# Shaping an antibody against a thiosulfate sulfurtransferase

An arginine stands on a helix of the target, with a glutamate of opposite charge right beside it. The target is a thiosulfate sulfurtransferase from a Verrucomicrobiales bacterium, possibly just one domain of it, and the binder is an antibody Fv. Structures here are modeled rather than measured, and every verdict on binding is a prediction drawn from a computed interface score.

Target: MRYWAIVIVAIFGVIGCEKKQGNNSSVEVVPAAETEAVMVEPRELAHLLKEKPELVVIDIRTPAEFAGGHIKGAVNIDFQREGFAEAIATLNAGVPTVFHCRSGGRSGQAQSLFESLPFTELYHFAAGSNGWSAAGYPINQ

Starting design: VH: QVQLQQSGPELVKPGASVKMSCKASGYTSTDNYIGWVKQRTGQGLEWIGEILPSLGFKYYNEKFKDKATLTADKSSNTAYMQLSSLTSEDSAVYFCARSKSRSDYSFAYWGQGTTVTVSS VL: DIELTQSPASLSASVGETVTITCRASGNINNKLAWYQQKQGKSPQLLVYKASNLADGVPSRFSGSGSGTQYSLKINSLQPEDFGSYYCQHDYGEDPITFGGGTKLEIK

Binder residues carry H: or L: for the heavy or light chain, numbered sequentially along each, and target residues have no prefix. The helical pair is R43 and E44, and the site also takes in the loops around M39 and Y137. Each candidate is built from and compared with the incumbent, the best design so far.

## L:G93R

Q: What happens when a glycine in CDR-L3 becomes arginine?

A: The mutation is computed to be strongly unfavorable, so the starting design stays. L:G93 hydrogen-bonds through its backbone to A135 and Y137, whereas the arginine only grazes that loop. H:Y59 and L:N30 lose hydrogen bonds too. With these neighbors, the larger residue seems to disturb a close backbone fit.

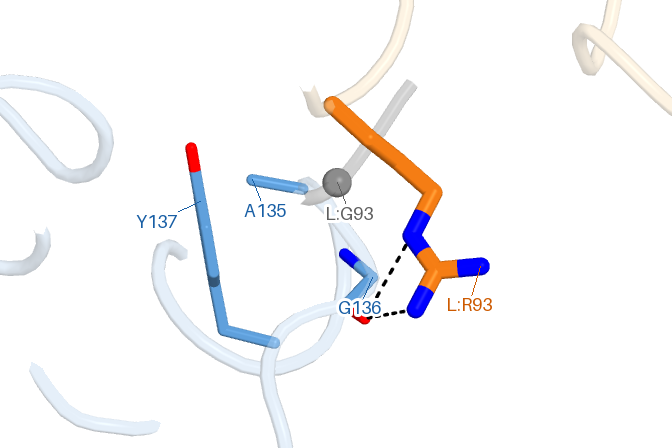
L:G93R beside A135, G136 and Y137, with the old side chain gray, the new one orange and target residues blue. Here and below, any dashes link polar atoms that lie close in one sampled model; the text counts only contacts that most of the models share.

## H:S103T

Q: Does one extra methyl group in CDR-H3 matter?

A: This candidate is superior by the score and becomes the incumbent. The serine hardly reaches E41, but threonine packs against it. The methyl probably fills a small gap while the hydroxyl keeps the position polar.

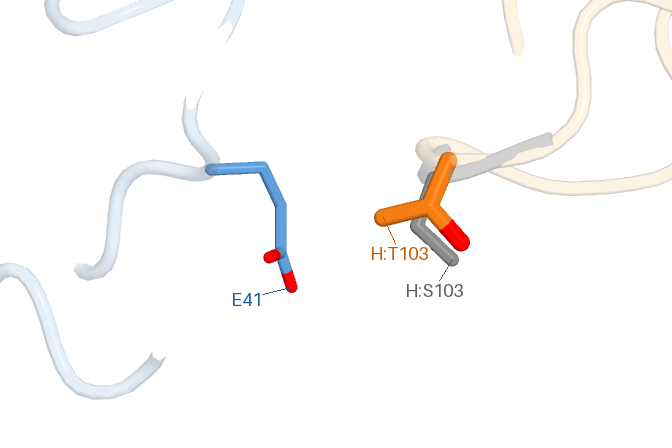
H:S103T shown with target E41.

## L:D91E and L:I97H

Q: How does CDR-L3 take a longer acid and a histidine in place of isoleucine?

A: The pair is computed to be favorable, and both mutations are carried forward. Position L:91 has no lasting target contact either way, and L:97 only brushes R43 before and after. L:E94 even loses its packing on P138. The contacts do not explain the gain, and neither mutation can be credited alone.

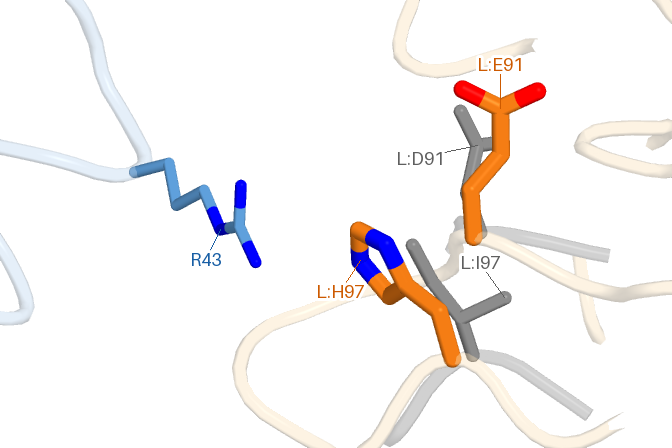
L:I97H and L:D91E shown with target R43.

## H:F57A

Q: What follows from trimming a CDR-H2 phenylalanine to alanine?

A: The result is far inferior by the score, and the phenylalanine stays. Its ring lies across E44, H47 and L48, while alanine reaches only H47. A broad nonpolar side chain appears necessary to cover this stretch of helix.

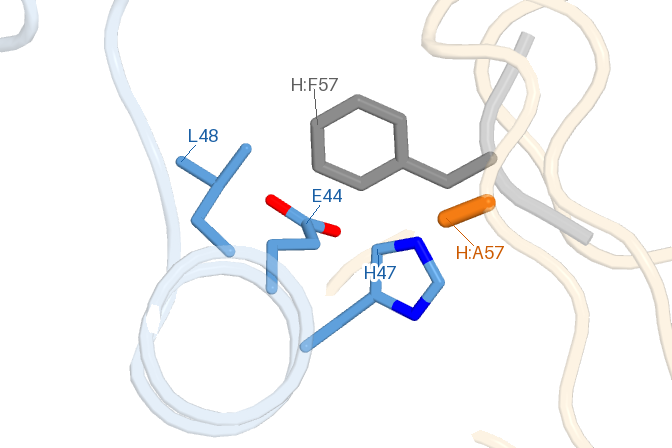
H:F57A shown with target E44, H47 and L48.

## H:Y59R and H:R102I

Q: Suppose CDR-H2 gains an arginine while CDR-H3 trades one for isoleucine?

A: This combination is computed to be strongly unfavorable and is dropped. In the incumbent, H:Y59 packs against R43 and H47, while H:R102 forms a salt bridge with E44 and a hydrogen bond to the M39 backbone. The candidate cannot be placed reliably on the target, so its contacts are unknown and the blame cannot be divided.

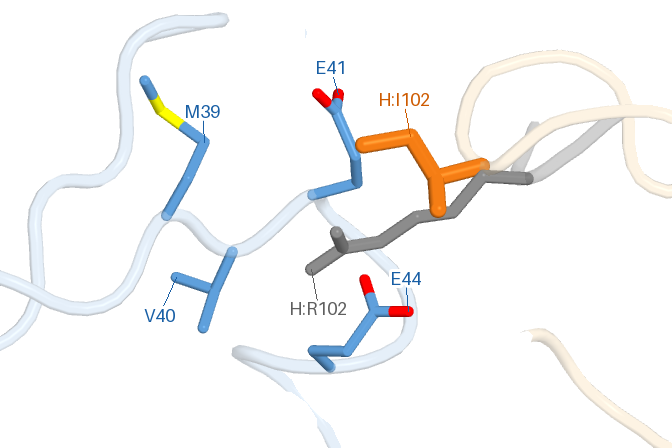
H:R102I shown with target M39, V40, E41 and E44.

## H:R102Y and L:Y92F

Q: What about a tyrosine in CDR-H3, together with one hydroxyl fewer in CDR-L3?

A: By the score, the candidate is far inferior, and the incumbent holds. H:Y102 still packs on E41 but loses the arginine's bonds to E44 and M39. L:F92 keeps its contact with G136 and adds A135. The missing polar bonds are the likelier cause, though this pair cannot prove it.

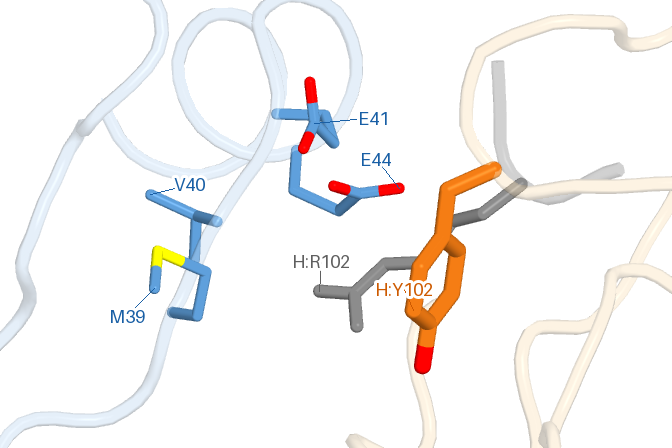
H:R102Y shown with target M39, V40, E41 and E44.

## H:Y33T and H:L52F

Q: What if CDR-H1 gives up a ring and CDR-H2 acquires one?

A: The exchange is computed to be strongly unfavorable, and neither mutation is kept. H:Y33 packs on R43 and hydrogen-bonds to E44, but threonine makes no stable contact. H:F52 extends the leucine's contact with E44 to R43 and H47. Wider packing may not replace a tyrosine that engages both charged residues, although the phenylalanine could carry its own cost.

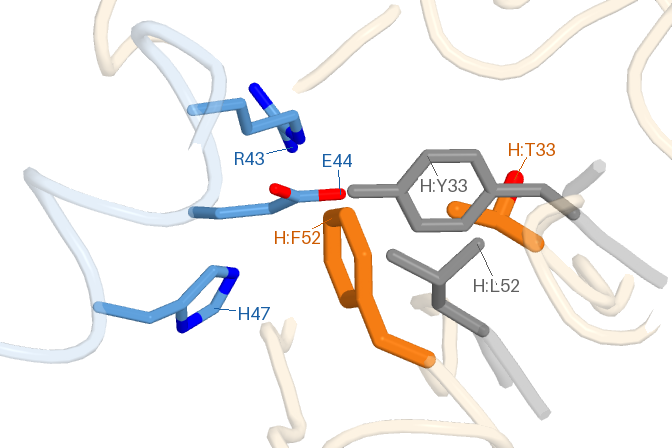
H:L52F and H:Y33T shown with target R43, E44 and H47.

## L:G93R and L:E94D

Q: How does the CDR-L3 arginine fare with a shorter acid next door?

A: Together they are superior by the score, and both join the incumbent. The glycine offered only a backbone bond to Y137. L:R93 packs on G136 and Y137 and hydrogen-bonds to the G136 backbone, a bond that L:Y92 now makes too. Where glutamate merely packed on Y137, L:D94 adds hydrogen bonds to it and a salt bridge with K50.

The shorter acid may let the loop settle so that arginine fits. However, L:E94D is never tried alone, and the binder has changed elsewhere since the first L:G93R candidate.

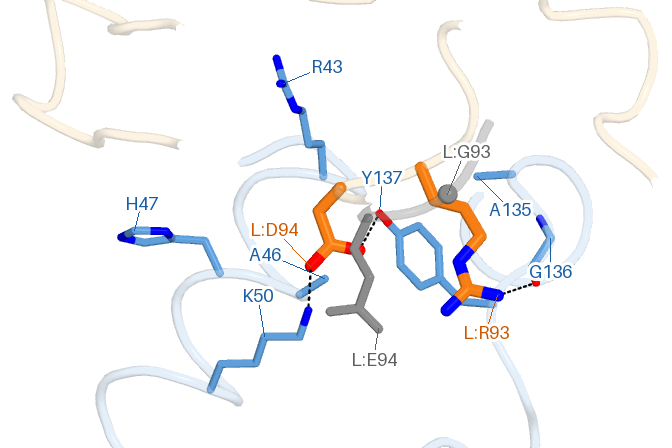
L:G93R and L:E94D shown with target R43, K50, G136 and Y137.

## H:Y59R

Q: What does this CDR-H2 arginine do on its own?

A: Alone, it is computed to be strongly unfavorable, so tyrosine remains. The ring's packing on R43 and H47 disappears, and a positive charge now sits near R43. Repulsion may contribute, but the lost packing could be enough.

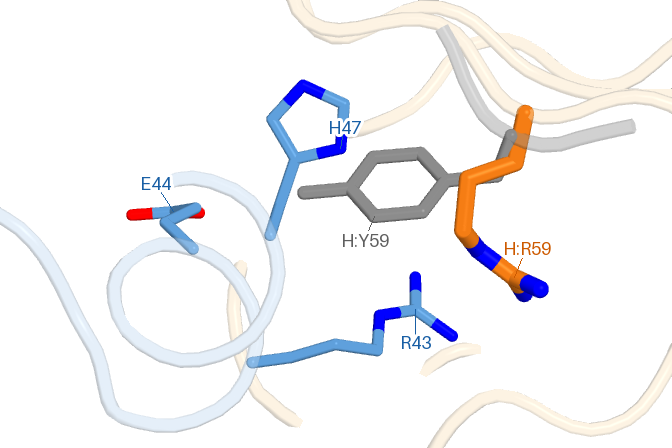
H:Y59R shown with target R43, E44 and H47.

## L:R93H

Q: How does histidine compare with arginine in CDR-L3?

A: Histidine is inferior by the score and is not adopted. It makes the same contacts with G136 and Y137, but its neighbors change: L:D94 loses the K50 salt bridge and its backbone bond to Y137, and L:Y92 stops packing on G136. Despite a new bridge from L:D95 to R43, the loop seems less well seated.

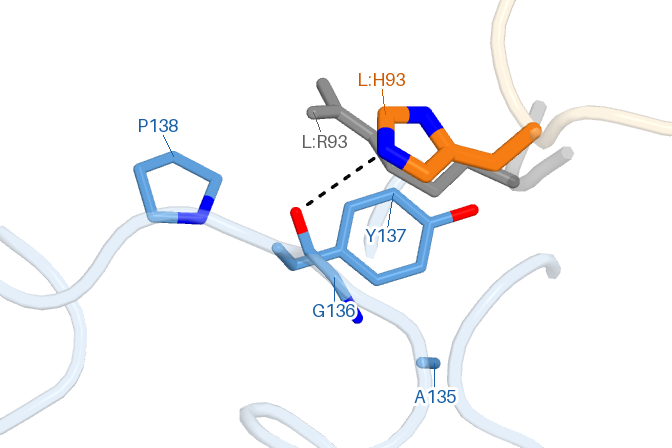
L:R93H shown with target A135, G136, Y137 and P138.

## L:Y92E and L:D94L

Q: What happens when one CDR-L3 position turns acidic and another turns nonpolar?

A: The pair is computed to be strongly unfavorable, leaving the incumbent in place. No trustworthy bound arrangement emerges. Leucine cannot reproduce the aspartate's side-chain bonds to K50 and Y137, and glutamate lacks the tyrosine ring that lay against G136. Either loss could be responsible.

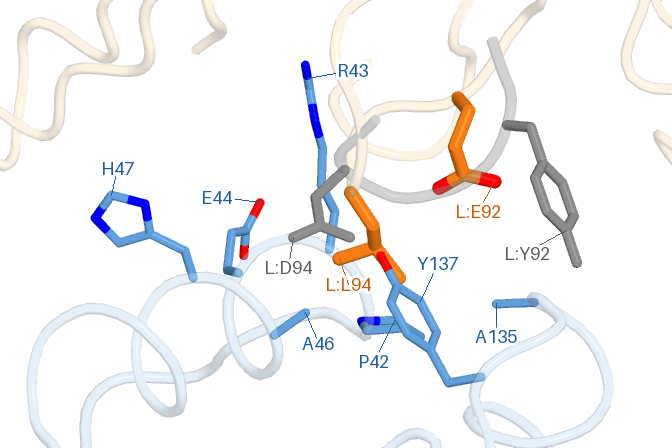
L:D94L and L:Y92E laid onto the earlier design's pose, near target R43, H47, A135 and Y137.

## H:R102F

Q: What does phenylalanine do in place of the CDR-H3 arginine?

A: The score marks it as inferior, and arginine stays. Like tyrosine before it, the ring packs on E41 but bonds to neither E44 nor M39. This single mutation supports the inference that the position needs a positively charged hydrogen-bond donor.

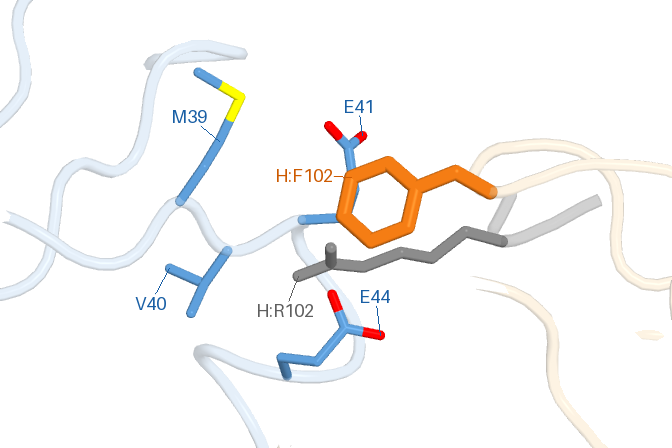
H:R102F shown with target M39, V40, E41 and E44.

## H:Y59E

Q: And if the CDR-H2 tyrosine becomes an acid?

A: This mutation is computed to be strongly unfavorable and is set aside. Glutamate forms a salt bridge with R43 but gives up the packing on R43 and H47. Since both charges fare badly here, the aromatic surface is probably what counts.

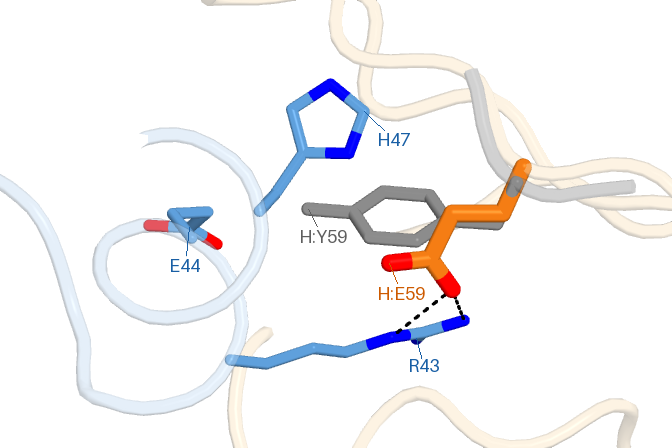
H:Y59E shown with target R43, E44 and H47.

## H:F57I and H:Y105L

Q: What comes of replacing rings in CDR-H2 and CDR-H3 with branched side chains?

A: The candidate is inferior by the score, so the incumbent is unchanged. H:I57 keeps E44 and H47 but misses L48, while H:L105 packs on R43 as tyrosine did. H:Y33 and H:R102 also lose packing. Reduced helix coverage would echo H:F57A, but the two mutations are not separated.

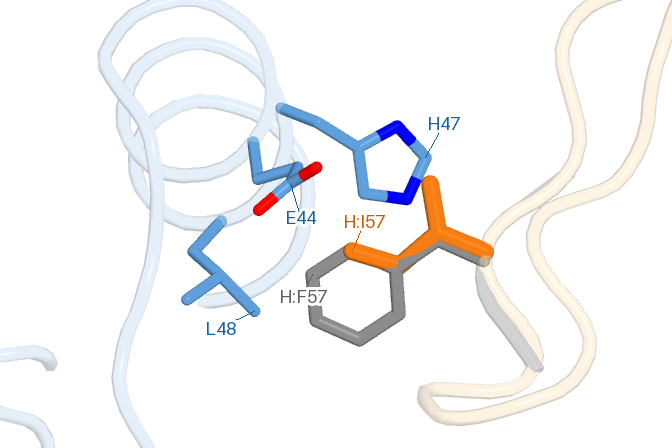
H:F57I shown with target E44, H47 and L48.

## The resulting design

The best design carries H:S103T, L:D91E, L:G93R, L:E94D and L:I97H. It is far superior to the start by the score, and its interface is predicted with confidence.

Sequence: VH: QVQLQQSGPELVKPGASVKMSCKASGYTSTDNYIGWVKQRTGQGLEWIGEILPSLGFKYYNEKFKDKATLTADKSSNTAYMQLSSLTSEDSAVYFCARSKSRTDYSFAYWGQGTTVTVSS VL: DIELTQSPASLSASVGETVTITCRASGNINNKLAWYQQKQGKSPQLLVYKASNLADGVPSRFSGSGSGTQYSLKINSLQPEDFGSYYCQHEYRDDPHTFGGGTKLEIK

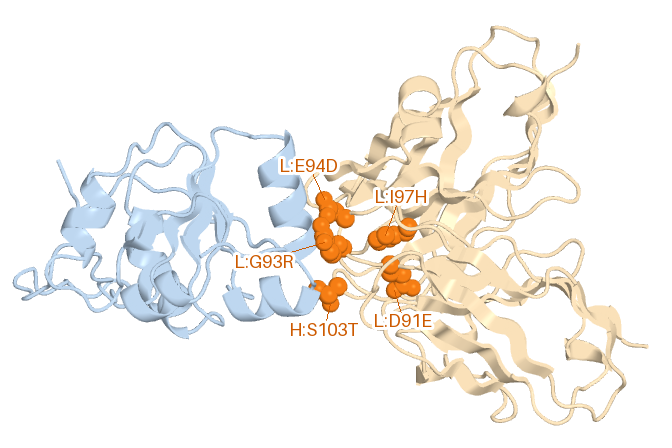
The final complex, with the target pale blue, the binder pale orange and side chains that differ from the start as orange spheres.

## What the target wants

Along the helix, the predictions favor aromatic cover: H:F57 across E44, H47 and L48, and H:Y59 against R43 and H47. They favor arginine at H:102 to reach E44 and the M39 backbone, and threonine at H:103 against E41. H:Y33 and the H:E50 salt bridge to R43 also belong to this interface, though neither is tested alone.

At G136, Y137 and K50, the predictions favor L:R93 and L:D94 together, beside L:Y92. They argue against shrinking H:F57, placing either charge at H:59, substituting a ring for H:R102, or adding arginine at L:93 without regard to its neighbors.